# An antibody Fv against a DUF2147 domain-containing protein

The surface covered by this Fv lay on a DUF2147 domain-containing protein from Alphaproteobacteria. It comprised two stretches of chain, mostly loop and strand, in which a tryptophan, an isoleucine, a phenylalanine and several methionines sat among lysines and aspartates.

Target sequence: MKISLLRSSVAIAGLLAFTVTASAASPFGTWKRPDGSTAKVSDCGGKMCGVVTSGKKSGFKMFKGIPKTGANTWAGDMWHPKMGSWMTFNGTVKLSGNQLSVKGCAIGKSMCDSETWTR

Starting Fv: VH: QVQLVQSGAEVKKPGASVKVSCKASGYTGAETIYNWVRQATGQGLEWMGWIGFNPDDTGYAQKFQGRVTMTRNTSISTAYMELSSLRSEDTAVYYCARLDLKDKKLQAEYWGQGTTVTVSS VL: QSVLTQPPSVSAAPGQKVTISCSGSSSNIGSNAVSWYQQLPGTAPKLLIYDNNKRPSGIPDRFSGSKSGTSATLGITGLQTGDEADYYCGTYGLSNSMGFVFGGGTKLTVL

Predicted starting complex, target first:
Amino acid sequence: MKISLLRSSVAIAGLLAFTVTASAASPFGTWKRPDGSTAKVSDCGGKMCGVVTSGKKSGFKMFKGIPKTGANTWAGDMWHPKMGSWMTFNGTVKLSGNQLSVKGCAIGKSMCDSETWTR
Amino acid sequence: QVQLVQSGAEVKKPGASVKVSCKASGYTGAETIYNWVRQATGQGLEWMGWIGFNPDDTGYAQKFQGRVTMTRNTSISTAYMELSSLRSEDTAVYYCARLDLKDKKLQAEYWGQGTTVTVSS
Amino acid sequence: QSVLTQPPSVSAAPGQKVTISCSGSSSNIGSNAVSWYQQLPGTAPKLLIYDNNKRPSGIPDRFSGSKSGTSATLGITGLQTGDEADYYCGTYGLSNSMGFVFGGGTKLTVL
């Protein structure tokens, strides 16, 4: 928790700025979704896993091991909480600072969704 | 080639329920979803909802939430739509439509012949 | 009062071209691929165009589709009397329901 709100002191070590460390370079941790629920993004065998951690859909697995496909980009099969576990989306996750772009489509491009997660 | 054959016309009184069936013939090894669509005489198409592969994978249009139940029996390749608390404005032709998917892409879409439901006293 | 707005009717002579518009919003057409359906008199609808501009097997290439921004267009060239039908656009919405929505429909008369 060096990413505190009272925190400006972090400049203490130029690192400061801030605690630029794992949070700046890592997608893993807890994220807030646009609907106010939260999701936990974790490393699972060198891939990315993601699960909803609050709200009516708590426990729903949105990513079950998607590989890294580029700098700060992961892509693969995803599932949408509103559609359940049977409808597979082609999805992409991109990390940019303290934002995680989560995008995907099902049935070709017929049914798409896009969320920006924050922390 | 898949064909969808729906159950026959129904005449119902207000307050009753109707259950329309939609039986598929032909190859069904693809991932499938069923949509239900209705059309009152002289009116446009109205989407009612869909059902996916698993029993709990349903989504209903808000207008029908609480009155519609969609089910399927995969062993006999049949989908069902049940509409309860019928009113005269539910008089329509009811269609099932099946989307076959492969590799997450639409491969084919089939429509049943329609089932006329008349609600009158 | 459909979410997707289509003209109520269009007409043209045999051999001519017609276009049918479908106007929506960023949450439907702007975000999702558009499908088009043909409904001949007294019959079930038939998928005519999917994924904005793709034709299922058996649909002739005189039927075409396009999408720009929040609008989509169905084009029909070489009109035939058998093309007289109702035409619907449709798309999934990204709203809370992830549901499908049809346009209000356009009656094509071939004169």

All structures and binding outcomes here were predicted by computer, and none was measured. Numbering is sequential along each chain. Binder residues are marked HC (heavy chain) or LC (light chain), and unmarked residues belong to the target.

## Trial 1: HC I33V/LC L94N

In the HC I33V/LC L94N variant, predicted recognition of the target was poorer. HC Ile33 had rested against Trp86 and Met87, and LC Leu94 against Asp113. Both changes reduced nonpolar surface, a plausible cost, but the variant could not be placed reliably enough to check. The starting Fv remained the parent sequence, the best design so far and the basis for comparison.

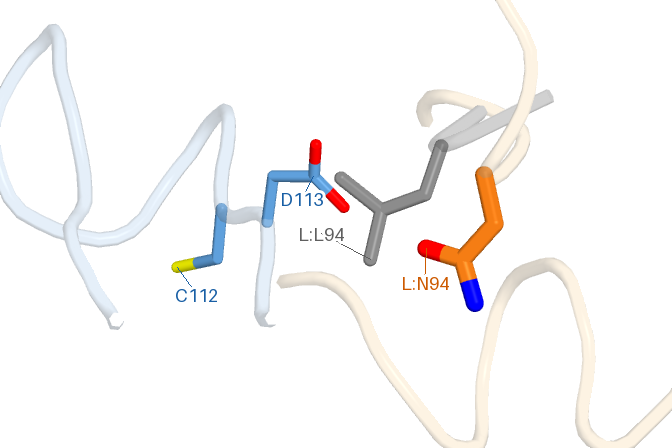
LC L94N near target Cys112 and Asp113, overlaid on the parent pose, with the old side chain gray, the new one orange and target residues blue. Here and below, any dashes link polar atoms that lie close in one sampled model; the description keeps to bonds found in a majority of the models.

## Trial 2: HC I33L/LC Y92W

The HC I33L/LC Y92W variant gained predicted affinity. HC Leu33 kept Trp86 but gave up Met87, while LC Trp92 kept Ser110 and Met111 but gave up Ile107. Nearby, LC Met98 replaced LC Leu94 against Asp113. The broader indole may have covered Met111 better, although the contacts did not obviously explain the gain. Both changes were carried forward.

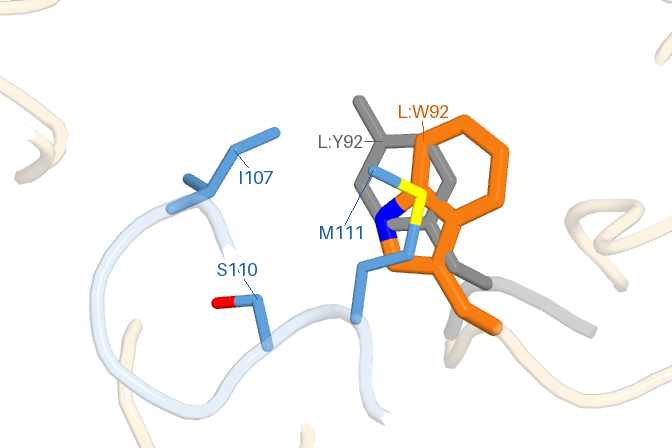
LC Y92W with target Ile107, Ser110 and Met111.

## Trial 3: HC F53I/LC A33Y/LC S97Q

Introducing HC F53I/LC A33Y/LC S97Q left predicted affinity about the same. Like the residues they replaced, HC Ile53 lay against Trp86, LC Gln97 grazed Lys82, and LC Tyr33 met Lys109 through packing and a main-chain hydrogen bond. Such a bond needs no particular side chain, which may explain why tyrosine was tolerated. The parent sequence was retained.

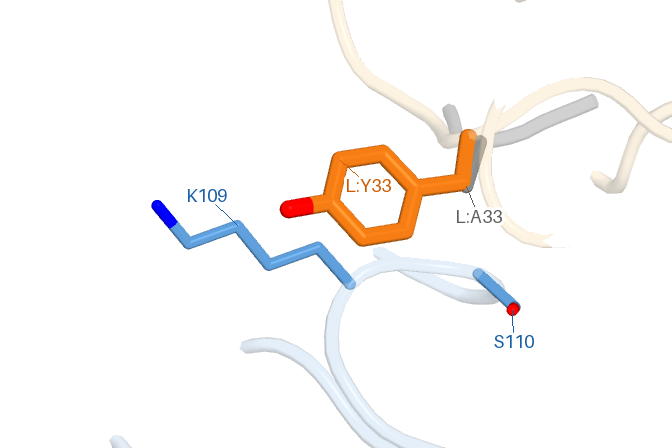
LC A33Y with target Lys109 and Ser110.

## Trial 4: HC F53Q/HC N54D/LC M98F

In the HC F53Q/HC N54D/LC M98F variant, modelled recognition was better. LC Met98 had touched Phe89, Met111 and Asp113, and the phenylalanine kept these while reaching His80, Lys82 and Met83. HC Gln53 preserved the contact with Trp86, HC Asp54 stayed peripheral, and LC Trp92 picked up Ile107.

A flat, rigid ring bridging both stretches of the target was the most evident explanation, though the trial did not isolate it. All three changes entered the parent sequence.

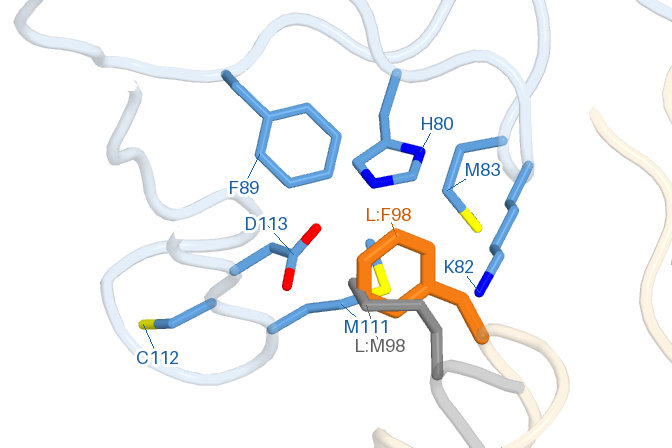
LC M98F with target His80, Lys82, Met83, Phe89, Met111 and Asp113.

## Trial 5: HC W50Q/HC L106Q/LC N32L

The HC W50Q/HC L106Q/LC N32L variant lost much of its predicted affinity and was set aside. HC Trp50 had covered Met83, HC Leu106 had skimmed Ile107, and LC Asn32 had touched Ser110 and hydrogen-bonded to the Cys112 backbone. No dependable complex emerged, but glutamine was probably a poor partner for those nonpolar residues, and a leucine side chain cannot form hydrogen bonds.

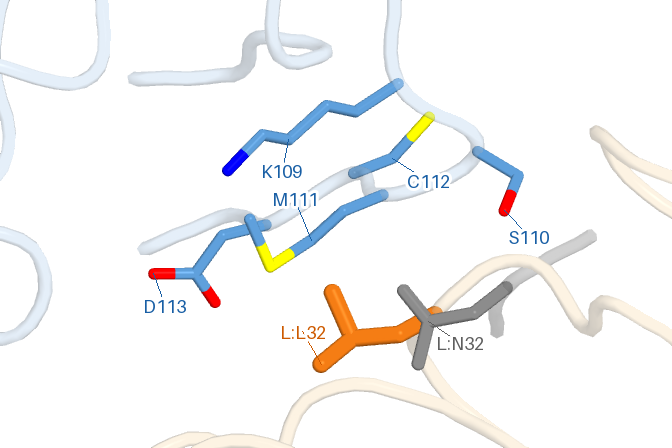
LC N32L beside target Lys109 through Asp113.

## Trial 6: HC L33K/LC A33F

Introducing HC L33K/LC A33F sharply decreased computed affinity and left the binding geometry uncertain, so neither change was kept. HC Leu33 had contacted Trp86, and LC Ala33 had held Lys109. Since an aromatic ring at LC position 33 had been tolerated in trial 3, suspicion fell mainly on putting a charged lysine into a nonpolar contact.

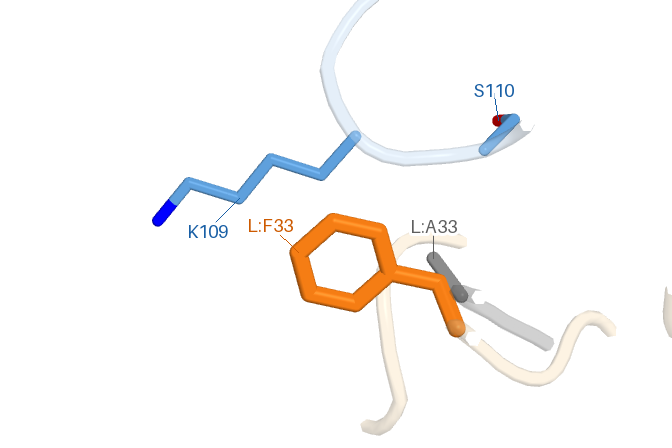
LC A33F overlaid on the parent pose, with target Lys109 and Ser110.

## Trial 7: HC W50F/HC L101F

In the HC W50F/HC L101F variant, predicted recognition was far poorer, with no trustworthy placement. HC Leu101 had nestled among Trp86, Met87 and Ile107, where a ring may have been too bulky. Shrinking HC Trp50 may also have uncovered Met83. The parent sequence stood.

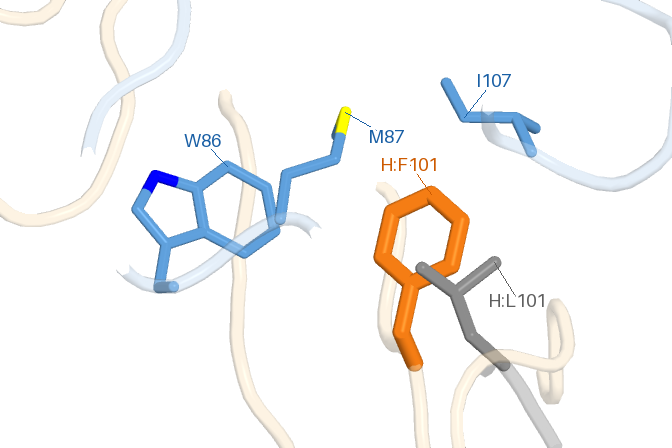
HC L101F with target Trp86, Met87 and Ile107.

## Trial 8: HC T32W/HC W50E

The HC T32W/HC W50E variant suffered a large loss of modelled affinity and was dropped. HC Thr32 had only brushed Trp86, and there may have been no room for an indole. Replacing HC Trp50 offered a carboxylate to the nonpolar Met83. Without a reliable structure, both explanations remained inferences.

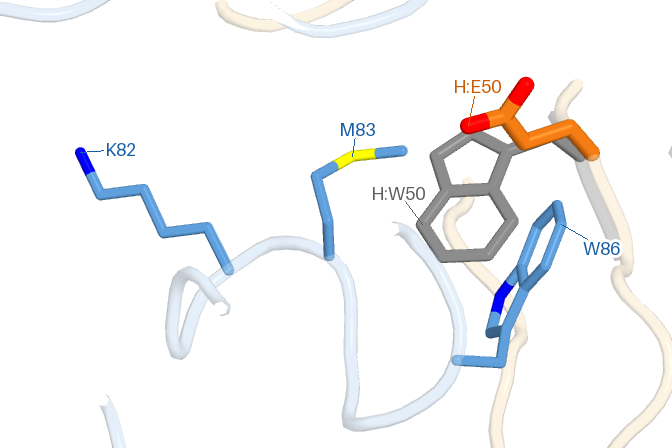
HC W50E overlaid on the parent pose, with target Lys82, Met83 and Trp86.

## Trial 9: HC T32F/LC W92M

Introducing HC T32F/LC W92M greatly decreased predicted affinity, and the parent sequence stayed. LC Trp92 had spanned Ile107, Ser110 and Met111, a surface that a slender methionine might not cover. HC Thr32, at the edge of Trp86, had again become aromatic. The modelled complex was too uncertain to show which mattered.

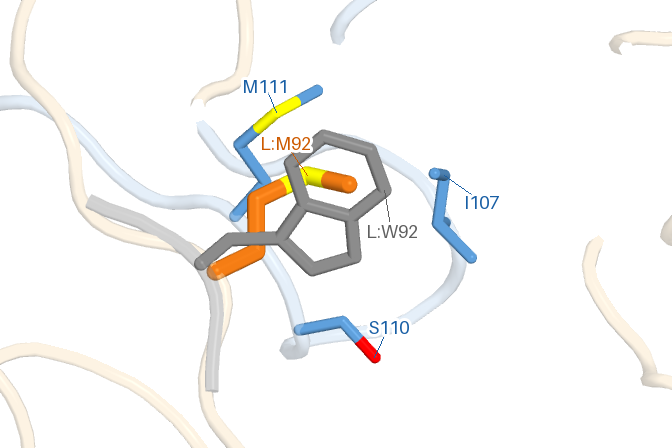
LC W92M overlaid on the parent pose, with target Ile107, Ser110 and Met111.

## Trial 10: HC Q53D/HC L101Y

In the HC Q53D/HC L101Y variant, computed recognition was much poorer, and no convincing pose was found. As in trial 7, a ring replaced HC Leu101, suggesting crowding among Trp86, Met87 and Ile107. However, exchanging HC Gln53 for a shorter, charged residue beside Trp86 could also have hurt. Neither change was adopted.

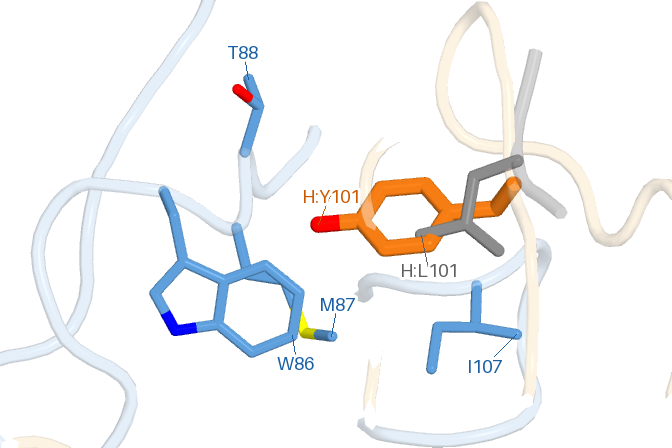
HC L101Y with target Trp86, Met87, Thr88 and Ile107.

## Trial 11: HC Q53F/LC N32Q

The HC Q53F/LC N32Q variant lost a great deal of predicted affinity and was discarded. HC Phe53 had lain against Trp86 in an earlier parent sequence, making the LC change the likelier cause. An extra methylene could have spoiled the hydrogen bond from LC Asn32 to the Cys112 backbone, though there was no firm structure to confirm this.

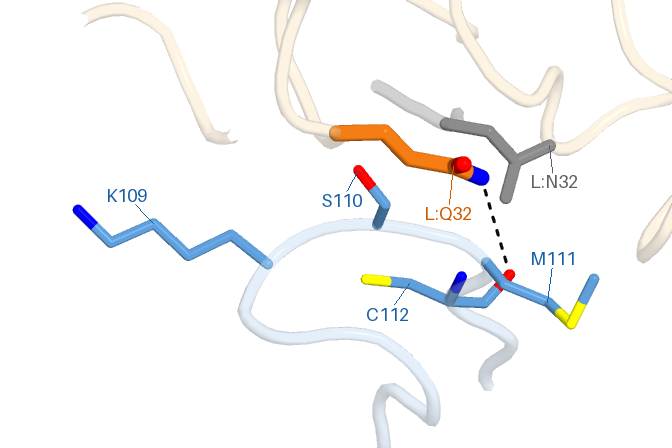
LC N32Q beside target Lys109 through Cys112.

## Trial 12: HC L99F/LC F98L

Introducing HC L99F/LC F98L decreased modelled affinity. LC Leu98 retained His80, Met83, Met111 and Asp113 but lacked the ring's contacts with Lys82 and Phe89. HC Phe99, like the leucine before it, scarcely reached Ile107.

Elsewhere, LC Trp92 lost Ile107, while HC Trp50 and LC Asn96 gained Lys82. The result was consistent with a preference for an aromatic residue at LC position 98, and the parent sequence was kept.

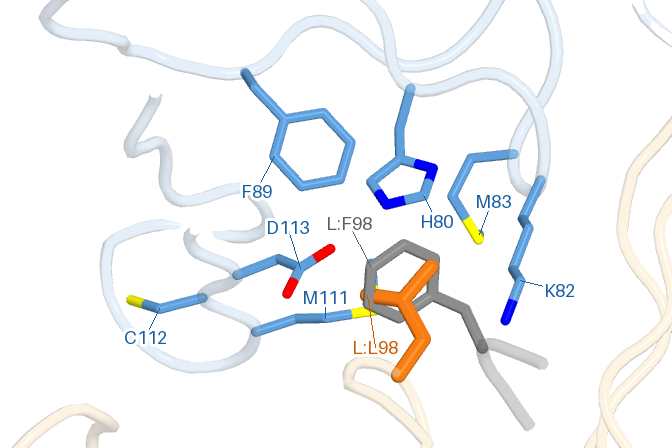
LC F98L with target His80, Lys82, Met83, Phe89, Met111 and Asp113.

## Trial 13: HC K104L/LC F98Q

In the HC K104L/LC F98Q variant, predicted recognition was far poorer. HC Lys104 had formed a salt bridge with Asp77, leaned on Thr88 and Asn90, and made main-chain hydrogen bonds with Ile107 and Gly108. Leucine removed that charge, while glutamine removed the LC Phe98 ring from its largely nonpolar patch. Either loss might have sufficed. The variant had no well-defined pose and was not retained.

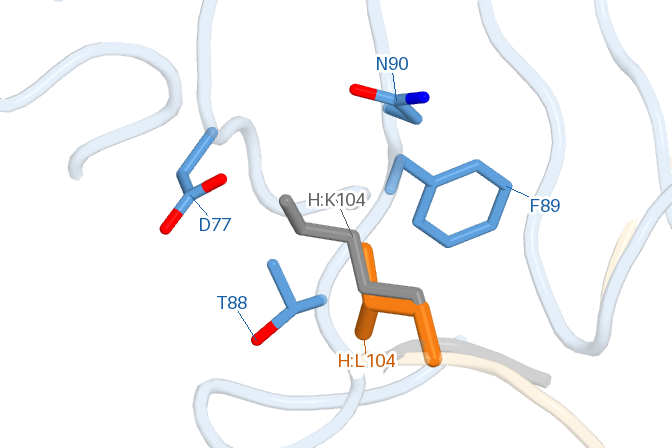
HC K104L overlaid on the parent pose, with target Asp77, Thr88, Phe89 and Asn90.

## Trial 14: HC T32S/HC L101I

The HC T32S/HC L101I variant gained greatly in predicted affinity. HC Ser32 still only brushed Trp86, and HC Ile101 met Trp86, Met87 and Ile107, as leucine had. HC Glu31 gained packing against Trp86 as HC Asp57 lost it, and LC Asn96 formed a backbone hydrogen bond to Lys82.

These modest shifts did not account for so large a gain. The beta-branched isoleucine may have fitted more snugly, or serine may have let its loop settle. Both changes joined the parent sequence.

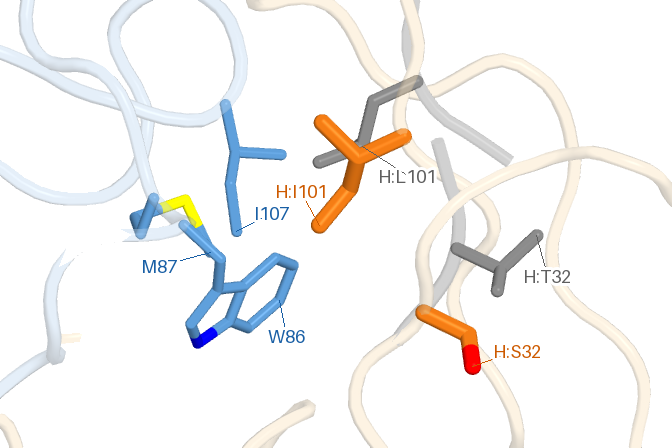
HC L101I and HC T32S with target Trp86, Met87 and Ile107.

## Trial 15: HC D57S/HC L106I/LC S97N

Introducing HC D57S/HC L106I/LC S97N decreased computed affinity. HC Ser57 traded the aspartate's hydrogen bond to Trp86 for bonds to the Lys82 and Met83 backbone, plus packing against Met83. HC Ile106 engaged Ile107 more fully, and LC Asn97 remained marginal at Lys82. However, backbone hydrogen bonds from HC Lys104 to Ile107 and from LC Asn96 to Lys82 disappeared. The losses apparently outweighed the new contacts, and the changes were not kept.

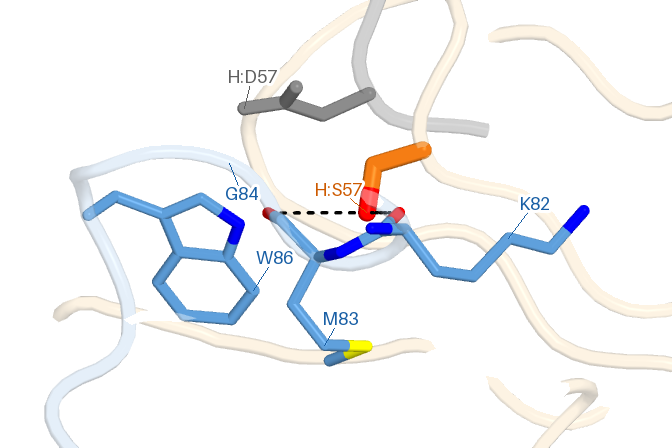
HC D57S with target Lys82, Met83, Gly84 and Trp86.

## The resulting Fv

The best design came from trial 14 and carried HC T32S/I33L/F53Q/N54D/L101I with LC Y92W/M98F. Its interface was confidently modelled, and its predicted binding was far better than that of the starting Fv.

Final Fv: VH: QVQLVQSGAEVKKPGASVKVSCKASGYTGAESLYNWVRQATGQGLEWMGWIGQDPDDTGYAQKFQGRVTMTRNTSISTAYMELSSLRSEDTAVYYCARLDIKDKKLQAEYWGQGTTVTVSS VL: QSVLTQPPSVSAAPGQKVTISCSGSSSNIGSNAVSWYQQLPGTAPKLLIYDNNKRPSGIPDRFSGSKSGTSATLGITGLQTGDEADYYCGTWGLSNSFGFVFGGGTKLTVL

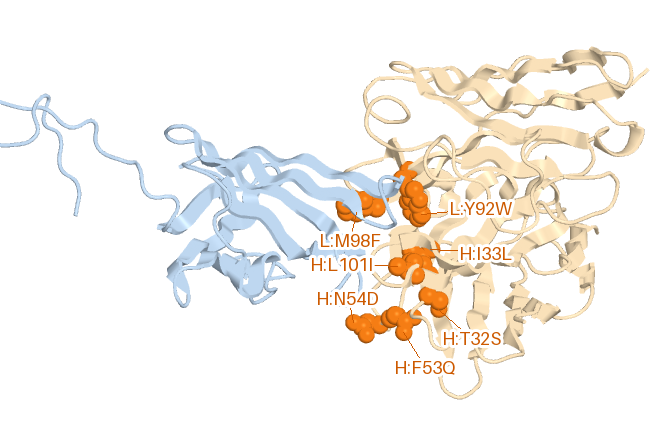
The final complex, with the target pale blue, the binder pale orange and side chains that differ from the start as orange spheres.

## What this target wanted from a binder

The predictions favored aromatic residues at three places: LC Phe98 between Met83, Phe89 and Met111, LC Trp92 over Ser110 and Met111, and HC Trp50 on Met83. Around Trp86 they favored branched aliphatic residues, HC Leu33 and HC Ile101, alongside a small HC Ser32 and a neutral HC Gln53. The preferred polar anchors were HC Lys104 to Asp77, HC Asp57 to Trp86, LC Asn32 to the Cys112 backbone, and main-chain bonds along Ile107 to Lys109.

The predictions argued against rings at HC positions 32 and 101, charge at HC position 33, smaller or polar replacements for the three aromatics, and disturbing the anchors. Because every trial combined changes, each of these single-position preferences remained an inference.